The target is UPF0336 protein SacxiDRAFT_1657 from Actinomycetes.

Target sequence: MVVDGLRPHCPRPTAASAAPEAGSLPFVPLDPSFAGRTYPPTTTYEVSRAKIAEFAEAIGDDNPLYRDPDAARSAGYPDVIAPPTFLTIINLASINAIVADPELGLDYSRMVHGDQRFTHHRPVHAGDVLRLTTHIDDVFARAGNDFLNVRADVETTAGEAVCTTHAQLVVRGE

Starting minibinder: VRIVVADGFVEVIEGGFKEIRIRFLDRAIYIALRASDDAPDEVFRRDRRTGRVTPAANIFPPR

Folding the sequences together gives this model.
């Protein structure tokens, strides 16, 4: 089962505002100067046939390119390839880096995804050994919420660019 | 094109795409799929209550 660490639907605002801790003060936007921050690359992630098949099964996709190495090789790939949104499973590391930053001080319980984008420079395949570098591209506030535009650069350990992910994270002030 | 949502994850079945954009809204999920650098977006809306997927207007900013 693939799990994004963020839920698309926001918690009810009244529940969030009813009993906040010291954070019940008026909304204070995040400092925009956090834009440009880069986090250390993650530890490596080795893409396995088993995880690709598990992901494909969870989404109900029986494409043989995700399951059968012979089919994938016949199509010109080194091994089974991952479905287009497979890297969601490692994008949690990007979110964790953001959440763990004590200078940001984000309340994870108030965070939801606004947008996601995956731009593939090539398909991910089994045998790829990847690491992910997280960047905060932009920080701004609107209507009492903080917005973070987060980019993850996903590359092999040899430095080959594989995918660029973008996510807009919304941290509700209320 | 089949669009599956599982535990807050969105996946498009059938096809390789160069770029996938996803927007999560209260009542709907919008997905834009682009097969290549010069192809137009194909945009779909999934109703969160019913799970129904239909073609939709492109709500995403220009590239």
């Amino acid at each position: 089962m693939v799990v994004d660490g963020l839920r698309p639907h926001c918690p009810r605002p009244t529940a969030a505002s009813a009993a906040p801790e010291a954070g019940s003060l008026p909304f204070v936007p995040l400092d925009p100067s956090f834009a440009g921050r880069t986090y250390p690359p993650t530890t490596t992630y080795e893409v396995s046939r088993a995880k690709i098949a598990e992901f494909a099964e969870a989404i109900g996709d029986d494409n043989p390119l995700y399951r059968d190495p012979d089919a994938a090789r016949s199509a010109g790939y080194p091994d089974v390839i991952a479905p287009p949104t497979f890297l969601t499973i490692i994008n949690l590391a990007s979110i964790n880096a953001i959440v763990a930053d004590p200078e940001l001080g984000l309340d994870y319980s108030r965070m939801v995804h606004g947008d996601q984008r995956f731009t593939h420079h090539r398909p991910v395949h089994a045998g790829d050994v990847l690491r992910l570098t997280t960047h905060i591209d932009d920080v701004f506030a609107r209507a009492g919420n903080d917005f973070l535009n987060v980019r993850a650069d996903v590359e092999t350990t040899a430095g080959e660019a594989v995918c660029t992910t973008h996510a807009q994270l919304v941290v509700r002030g209320e | 094109v089949r669009i599956v949502v599982a535990d807050g994850f969105v996946e498009v079945i059938e096809g390789g795409f160069k770029e996938i954009r996803i927007r999560f809204l209260d009542r709907a999920i919008y997905i834009a799929l682009r097969a290549s650098d010069d192809a137009p977006d194909e945009v779909f809306r999934r109703d969160r209550r019913t799970g129904r997927v239909t073609p939709a207007a492109n709500i995403f900013p220009p590239r």

Every structure and every effect on binding described here is a computed prediction, not a measurement.

What does F to L at binder position 9 do? Predicted affinity stays about level, and the starting design remains the running best. Phenylalanine lies against the target's F55, I59, T85 and T88. Leucine keeps only F55 and T88, so the ring's extra reach seems dispensable here.

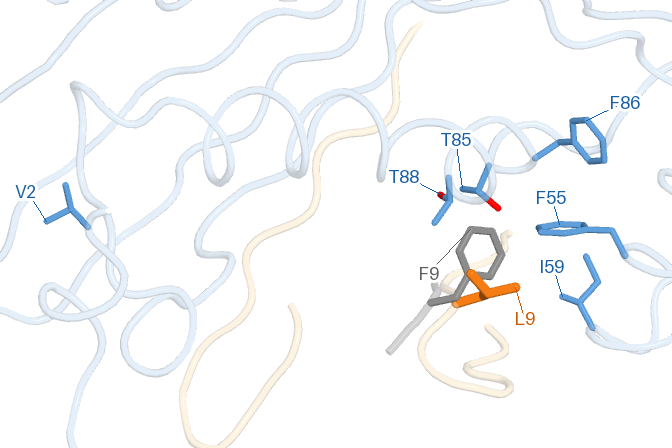
F to L at position 9 near the target's F55, I59, T85 and T88, with the old side chain gray, the new one orange and the target's residues blue. Throughout, dashed lines are the polar contacts of just the one model drawn; only those that persist from model to model count as bonds in the text.

What about R to S at position 23 with D to S at position 26? The pair is expected to reduce affinity. The binder's R23 forms a salt bridge with the target's D115, while D26 has no lasting contact. The variant cannot be placed reliably, so losing that bridge is only a plausible cause.

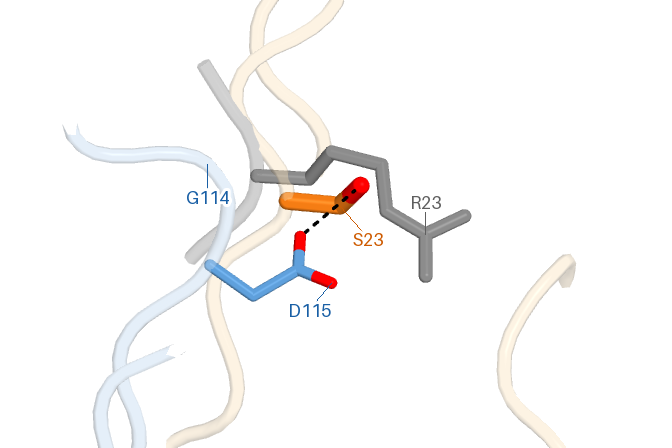
R to S at position 23 beside the target's G114 and D115.

How does F to A at position 9 fare with E to H at position 11? This design is expected to enhance affinity and becomes the running best. Alanine merely grazes the target's T88. Histidine keeps glutamate's contact with the target's I59 and a hydrogen bond to T85, and reaches F55. Removing a negative charge near the target's D61 may help, though neither substitution is tested alone.

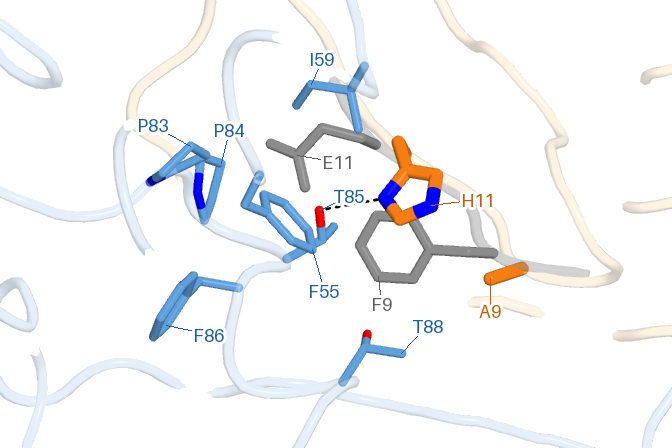
E to H at position 11 and F to A at position 9 near the target's F55, I59, T85 and T88.

Does I to V at position 20 matter? It is expected to reduce affinity. Valine still touches the target's P84 and bonds to the backbone of F118, but the binder shifts and its H11 loses the target's F55, I59 and T85. Isoleucine's extra bulk may keep the binder seated.

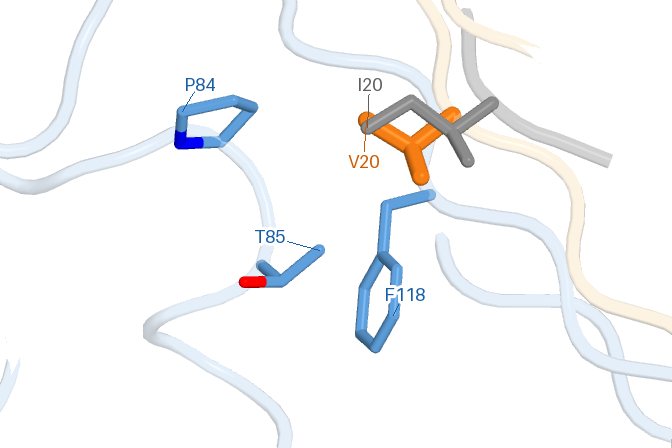
I to V at position 20 beside the target's P84, T85 and F118.

What follows from V to Y at position 12? Affinity is expected to be greatly reduced. Valine only brushes the target's D61, P84 and T85, and with tyrosine no dependable binding arrangement emerges. There may be too little room for a ring.

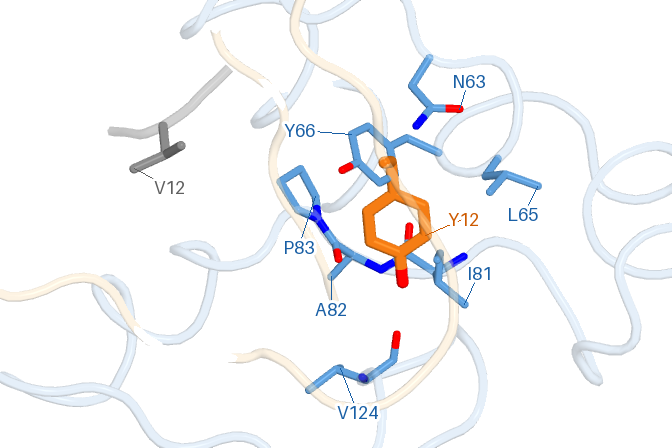
V to Y at position 12, overlaid on the earlier pose, near the target's Y66, I81, A82 and P83.

How about E to K at position 19? This is expected to reduce affinity sharply. Glutamate rests against the target's R117 and hydrogen-bonds to T119. Lysine would bring a positive charge beside that arginine, a likely source of repulsion, although the variant's placement is uncertain.

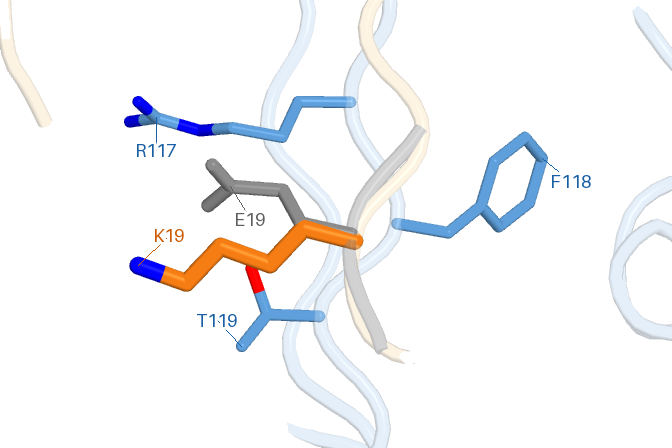
E to K at position 19 beside the target's R117, F118 and T119.

What happens with A to L at position 6? It is expected to enhance affinity greatly and joins the running best. Alanine makes no consistent contact, whereas leucine reaches A58 on a target helix, probably burying more nonpolar surface. The binder's F24 also gains contact with the target's Q116.

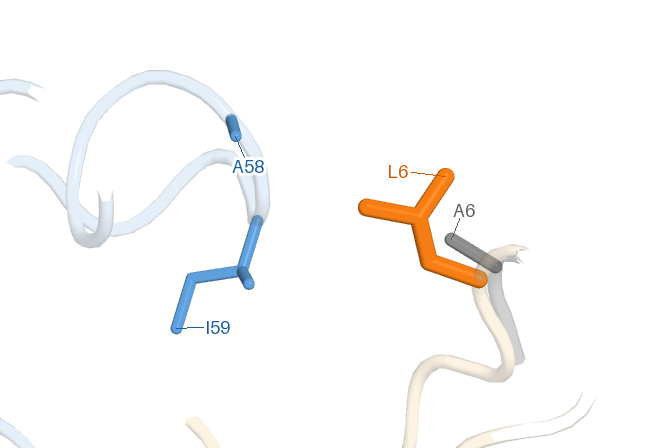
A to L at position 6 beside the target's A58 and I59.

And I to M at position 13? Predicted affinity hardly moves, so isoleucine stays. Methionine trades the target's I59 for G60 while keeping D61, and the binder's E14 gains a backbone hydrogen bond to D61. The exchange appears roughly even.

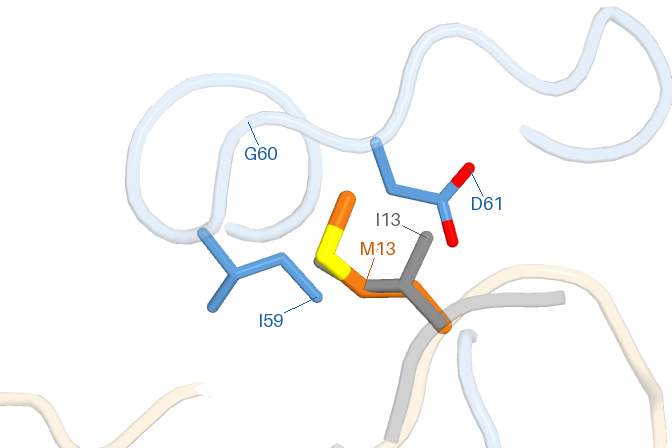
I to M at position 13 near the target's I59, G60 and D61.

What does E to Y at position 19 bring? A reduction in affinity is expected. Tyrosine leans on the target's T119 but gives up glutamate's hydrogen bond there and its contact with R117, and the binder moves. A neutral ring seems a poorer partner for this polar, positive patch.

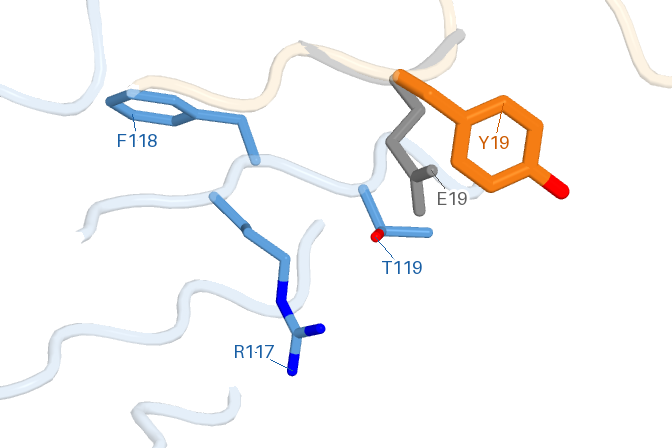
E to Y at position 19 beside the target's R117, F118 and T119.

What if E to D at position 19 accompanies I to E at position 20? Together they are expected to reduce affinity severely, and the binder's placement becomes unclear. Aspartate may be too short to reach the target's T119, and glutamate puts a charge where isoleucine meets the target's nonpolar P84. Either could be responsible.

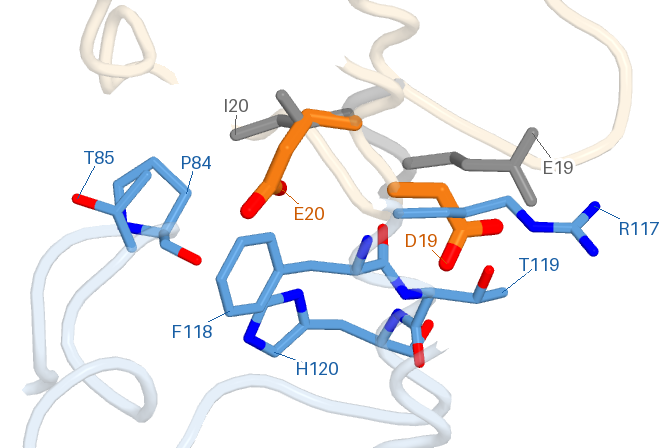
E to D at position 19 and I to E at position 20, overlaid on the earlier pose, near the target's P84, R117, F118 and T119.

How does H to R at position 11 turn out? A large reduction in affinity is expected. Histidine fits against the target's F55, I59 and T85 and hydrogen-bonds to the threonine. Arginine yields no trustworthy pose, perhaps because a long, charged side chain suits this largely nonpolar spot poorly.

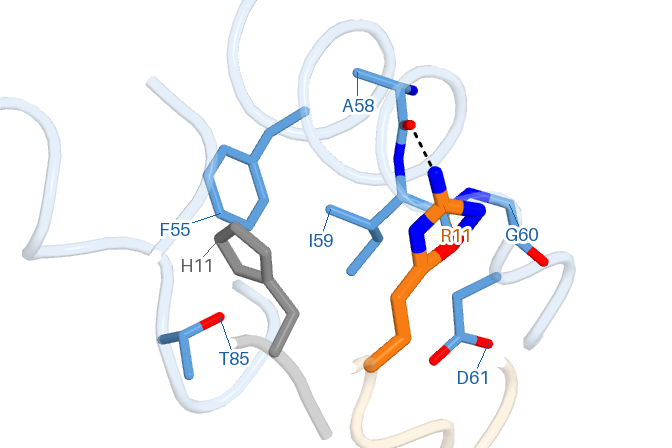
H to R at position 11 near the target's F55, I59, D61 and T85.

What comes of R to E at position 21? It is expected to reduce affinity greatly. Arginine sits near the like charge of the target's R117, and glutamate forms a salt bridge with it instead. However, the binder's F24 loses its backbone bond to the target's G114 and its contact with Q116, suggesting that a local charge match can cost more further along the strand.

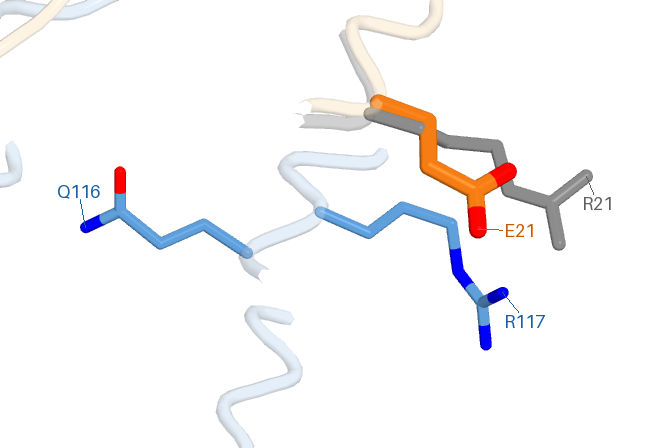
R to E at position 21 beside the target's Q116 and R117.

Does I to Q at position 22 change things? Affinity is expected to be much reduced. Both residues touch the target's Q116 and pair with its backbone, though the binder's F24 loses its own contact there. The contacts hardly explain so large a drop; partly burying a polar amide may be costly.

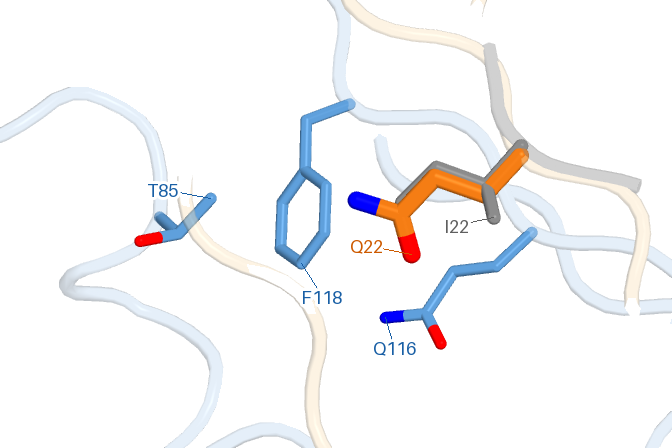
I to Q at position 22 near the target's T85, Q116 and F118.

What about K to S at position 18? It is expected to reduce affinity. Serine preserves backbone pairing with the target's H120 but lacks lysine's additional hydrogen bond and packing there, so side-chain length probably matters.

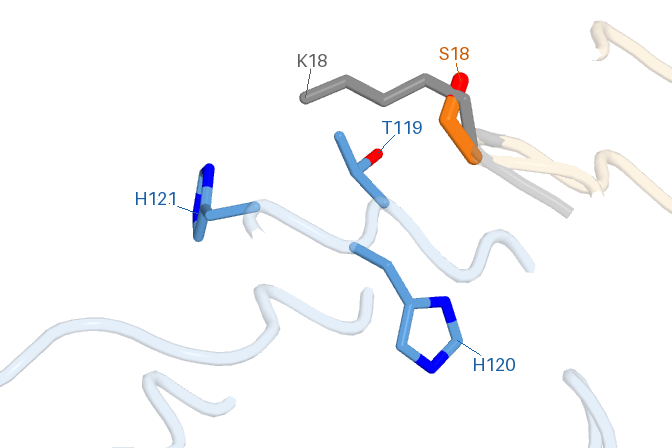
K to S at position 18 beside the target's T119, H120 and H121.

How do D to G at position 7, F to W at position 24 and R to Y at position 46 combine? The design is expected to reduce affinity. Tryptophan adds contacts with the target's H113 and D115, but the binder's L6 leaves the target's A58. Positions 7 and 46 have no stable contact before or after, and no single substitution can be blamed.

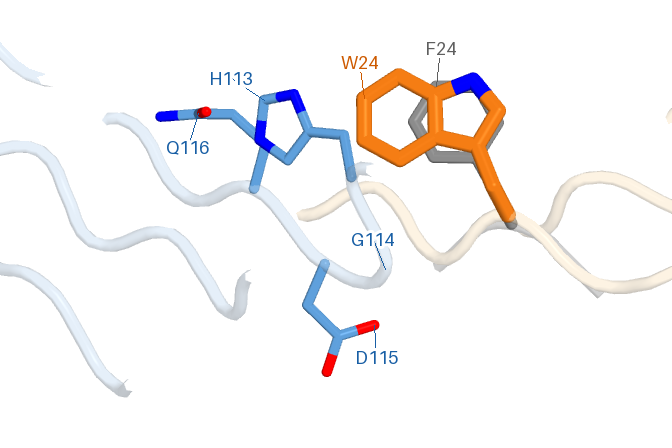
F to W at position 24 near the target's H113, G114, D115 and Q116.

What results from A to F at position 9, E to G at position 14 and G to Q at position 16? They are expected to enhance affinity, and all enter the running best. Phenylalanine reaches the target's T88, while glycine removes a negative charge near its D61. Where the binder's G16 had no regular partner, glutamine touches the target's I81 and hydrogen-bonds to Y66 and the backbone of A82. Together these seem to outweigh contacts lost by the binder's L6 and F24.

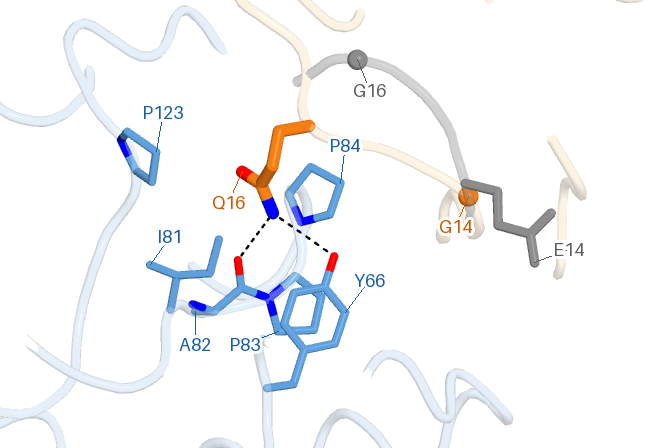
G to Q at position 16 and E to G at position 14, with the target's Y66, I81 and A82.

And F to Y at position 9, F to D at position 17 and E to Q at position 19? This set is expected to reduce affinity steeply. Tyrosine keeps the target's T88, but aspartate loses phenylalanine's contacts with the target's P84 and H120. Glutamine forfeits the salt bridge to the target's R117 and the hydrogen bond to T119. The losses at positions 17 and 19 are plausible causes but cannot be separated.

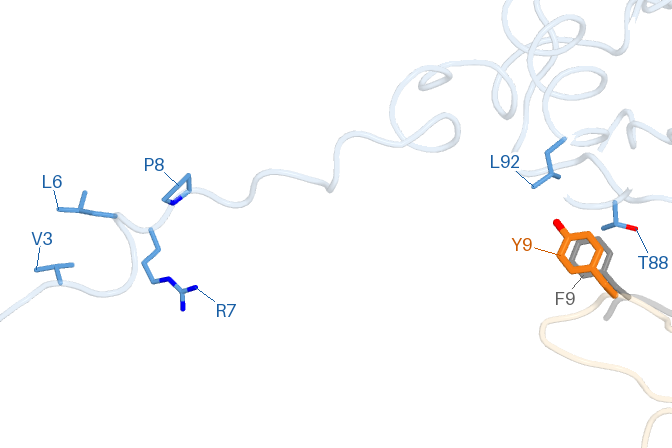
F to Y at position 9 near the target's P8, T88 and L92.

What does V to P at position 10 do? It is expected to enhance affinity and is kept in the running best. Either residue only skims the target's T85, but the binder's V4, L6 and F9 now meet the target's I59, A58 and T85, respectively. Proline restricts the backbone and may help by positioning its neighbours.

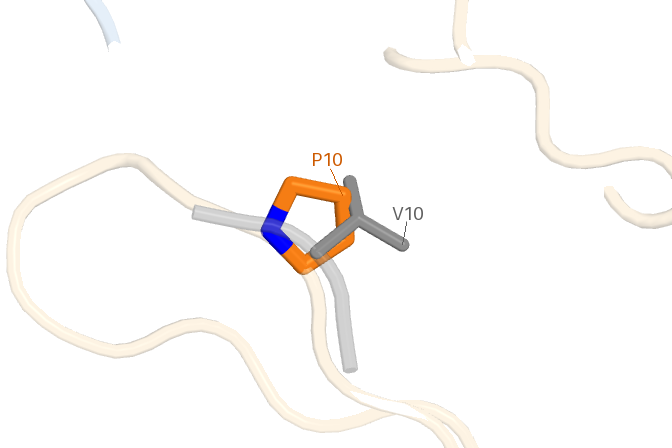
V to P at position 10, with no target residue close enough to draw.

How about D to R at position 37? Predicted affinity is essentially unchanged, and aspartate stays. Neither side chain in this binder loop engages the target consistently, which probably explains why reversing the charge matters so little.

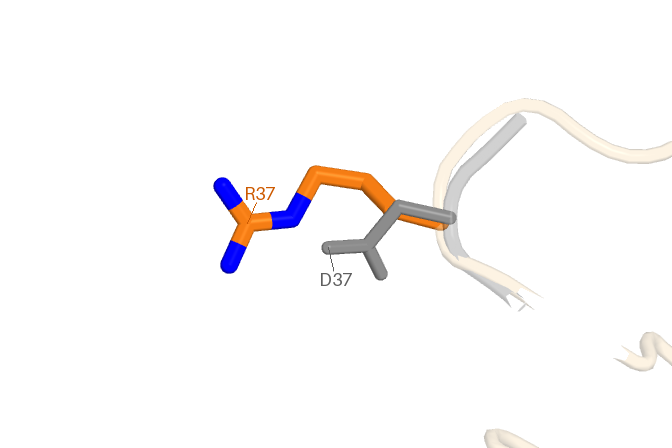
D to R at position 37, with no target residue close enough to draw.

The best design overall carries A to L at position 6, V to P at position 10, E to H at position 11, E to G at position 14 and G to Q at position 16, with phenylalanine back at position 9. Its interface is modelled with confidence, and its expected affinity is far above that of the start.

Final minibinder: VRIVVLDGFPHVIGGQFKEIRIRFLDRAIYIALRASDDAPDEVFRRDRRTGRVTPAANIFPPR

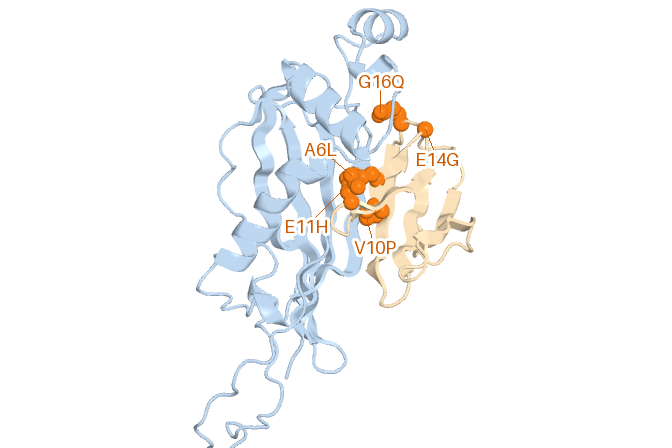
The final complex, with the target pale blue, the binder pale orange and the side chains that differ from the start as orange spheres.

The predictions favor a binder whose residues 18 to 24 pair, backbone to backbone, with the target strand from G114 to H120. Along it they prefer lysine at 18 against the target's H120, glutamate at 19 beside R117 and T119, isoleucine at 20 and 22, and arginine at 21 despite the neighbouring like charge. Arginine at 23 facing the target's D115 and phenylalanine at 17 and 24 also appear useful, though that evidence comes from combined substitutions.

Against the target's F55, A58, I59 and T85, the predictions favor nonpolar reach from leucine at 6 and a compact hydrogen-bonding histidine at 11, supported by proline at 10. Positions 9 and 13 tolerate some nonpolar variation. Glutamine at 16, introduced alongside glycine at 14, extends the interface to the target's Y66 and A82. The predictions disfavor a bulky ring at 12, arginine at 11, lysine or tyrosine at 19, a smaller side chain at 20, glutamate at 21 and a polar amide at 22.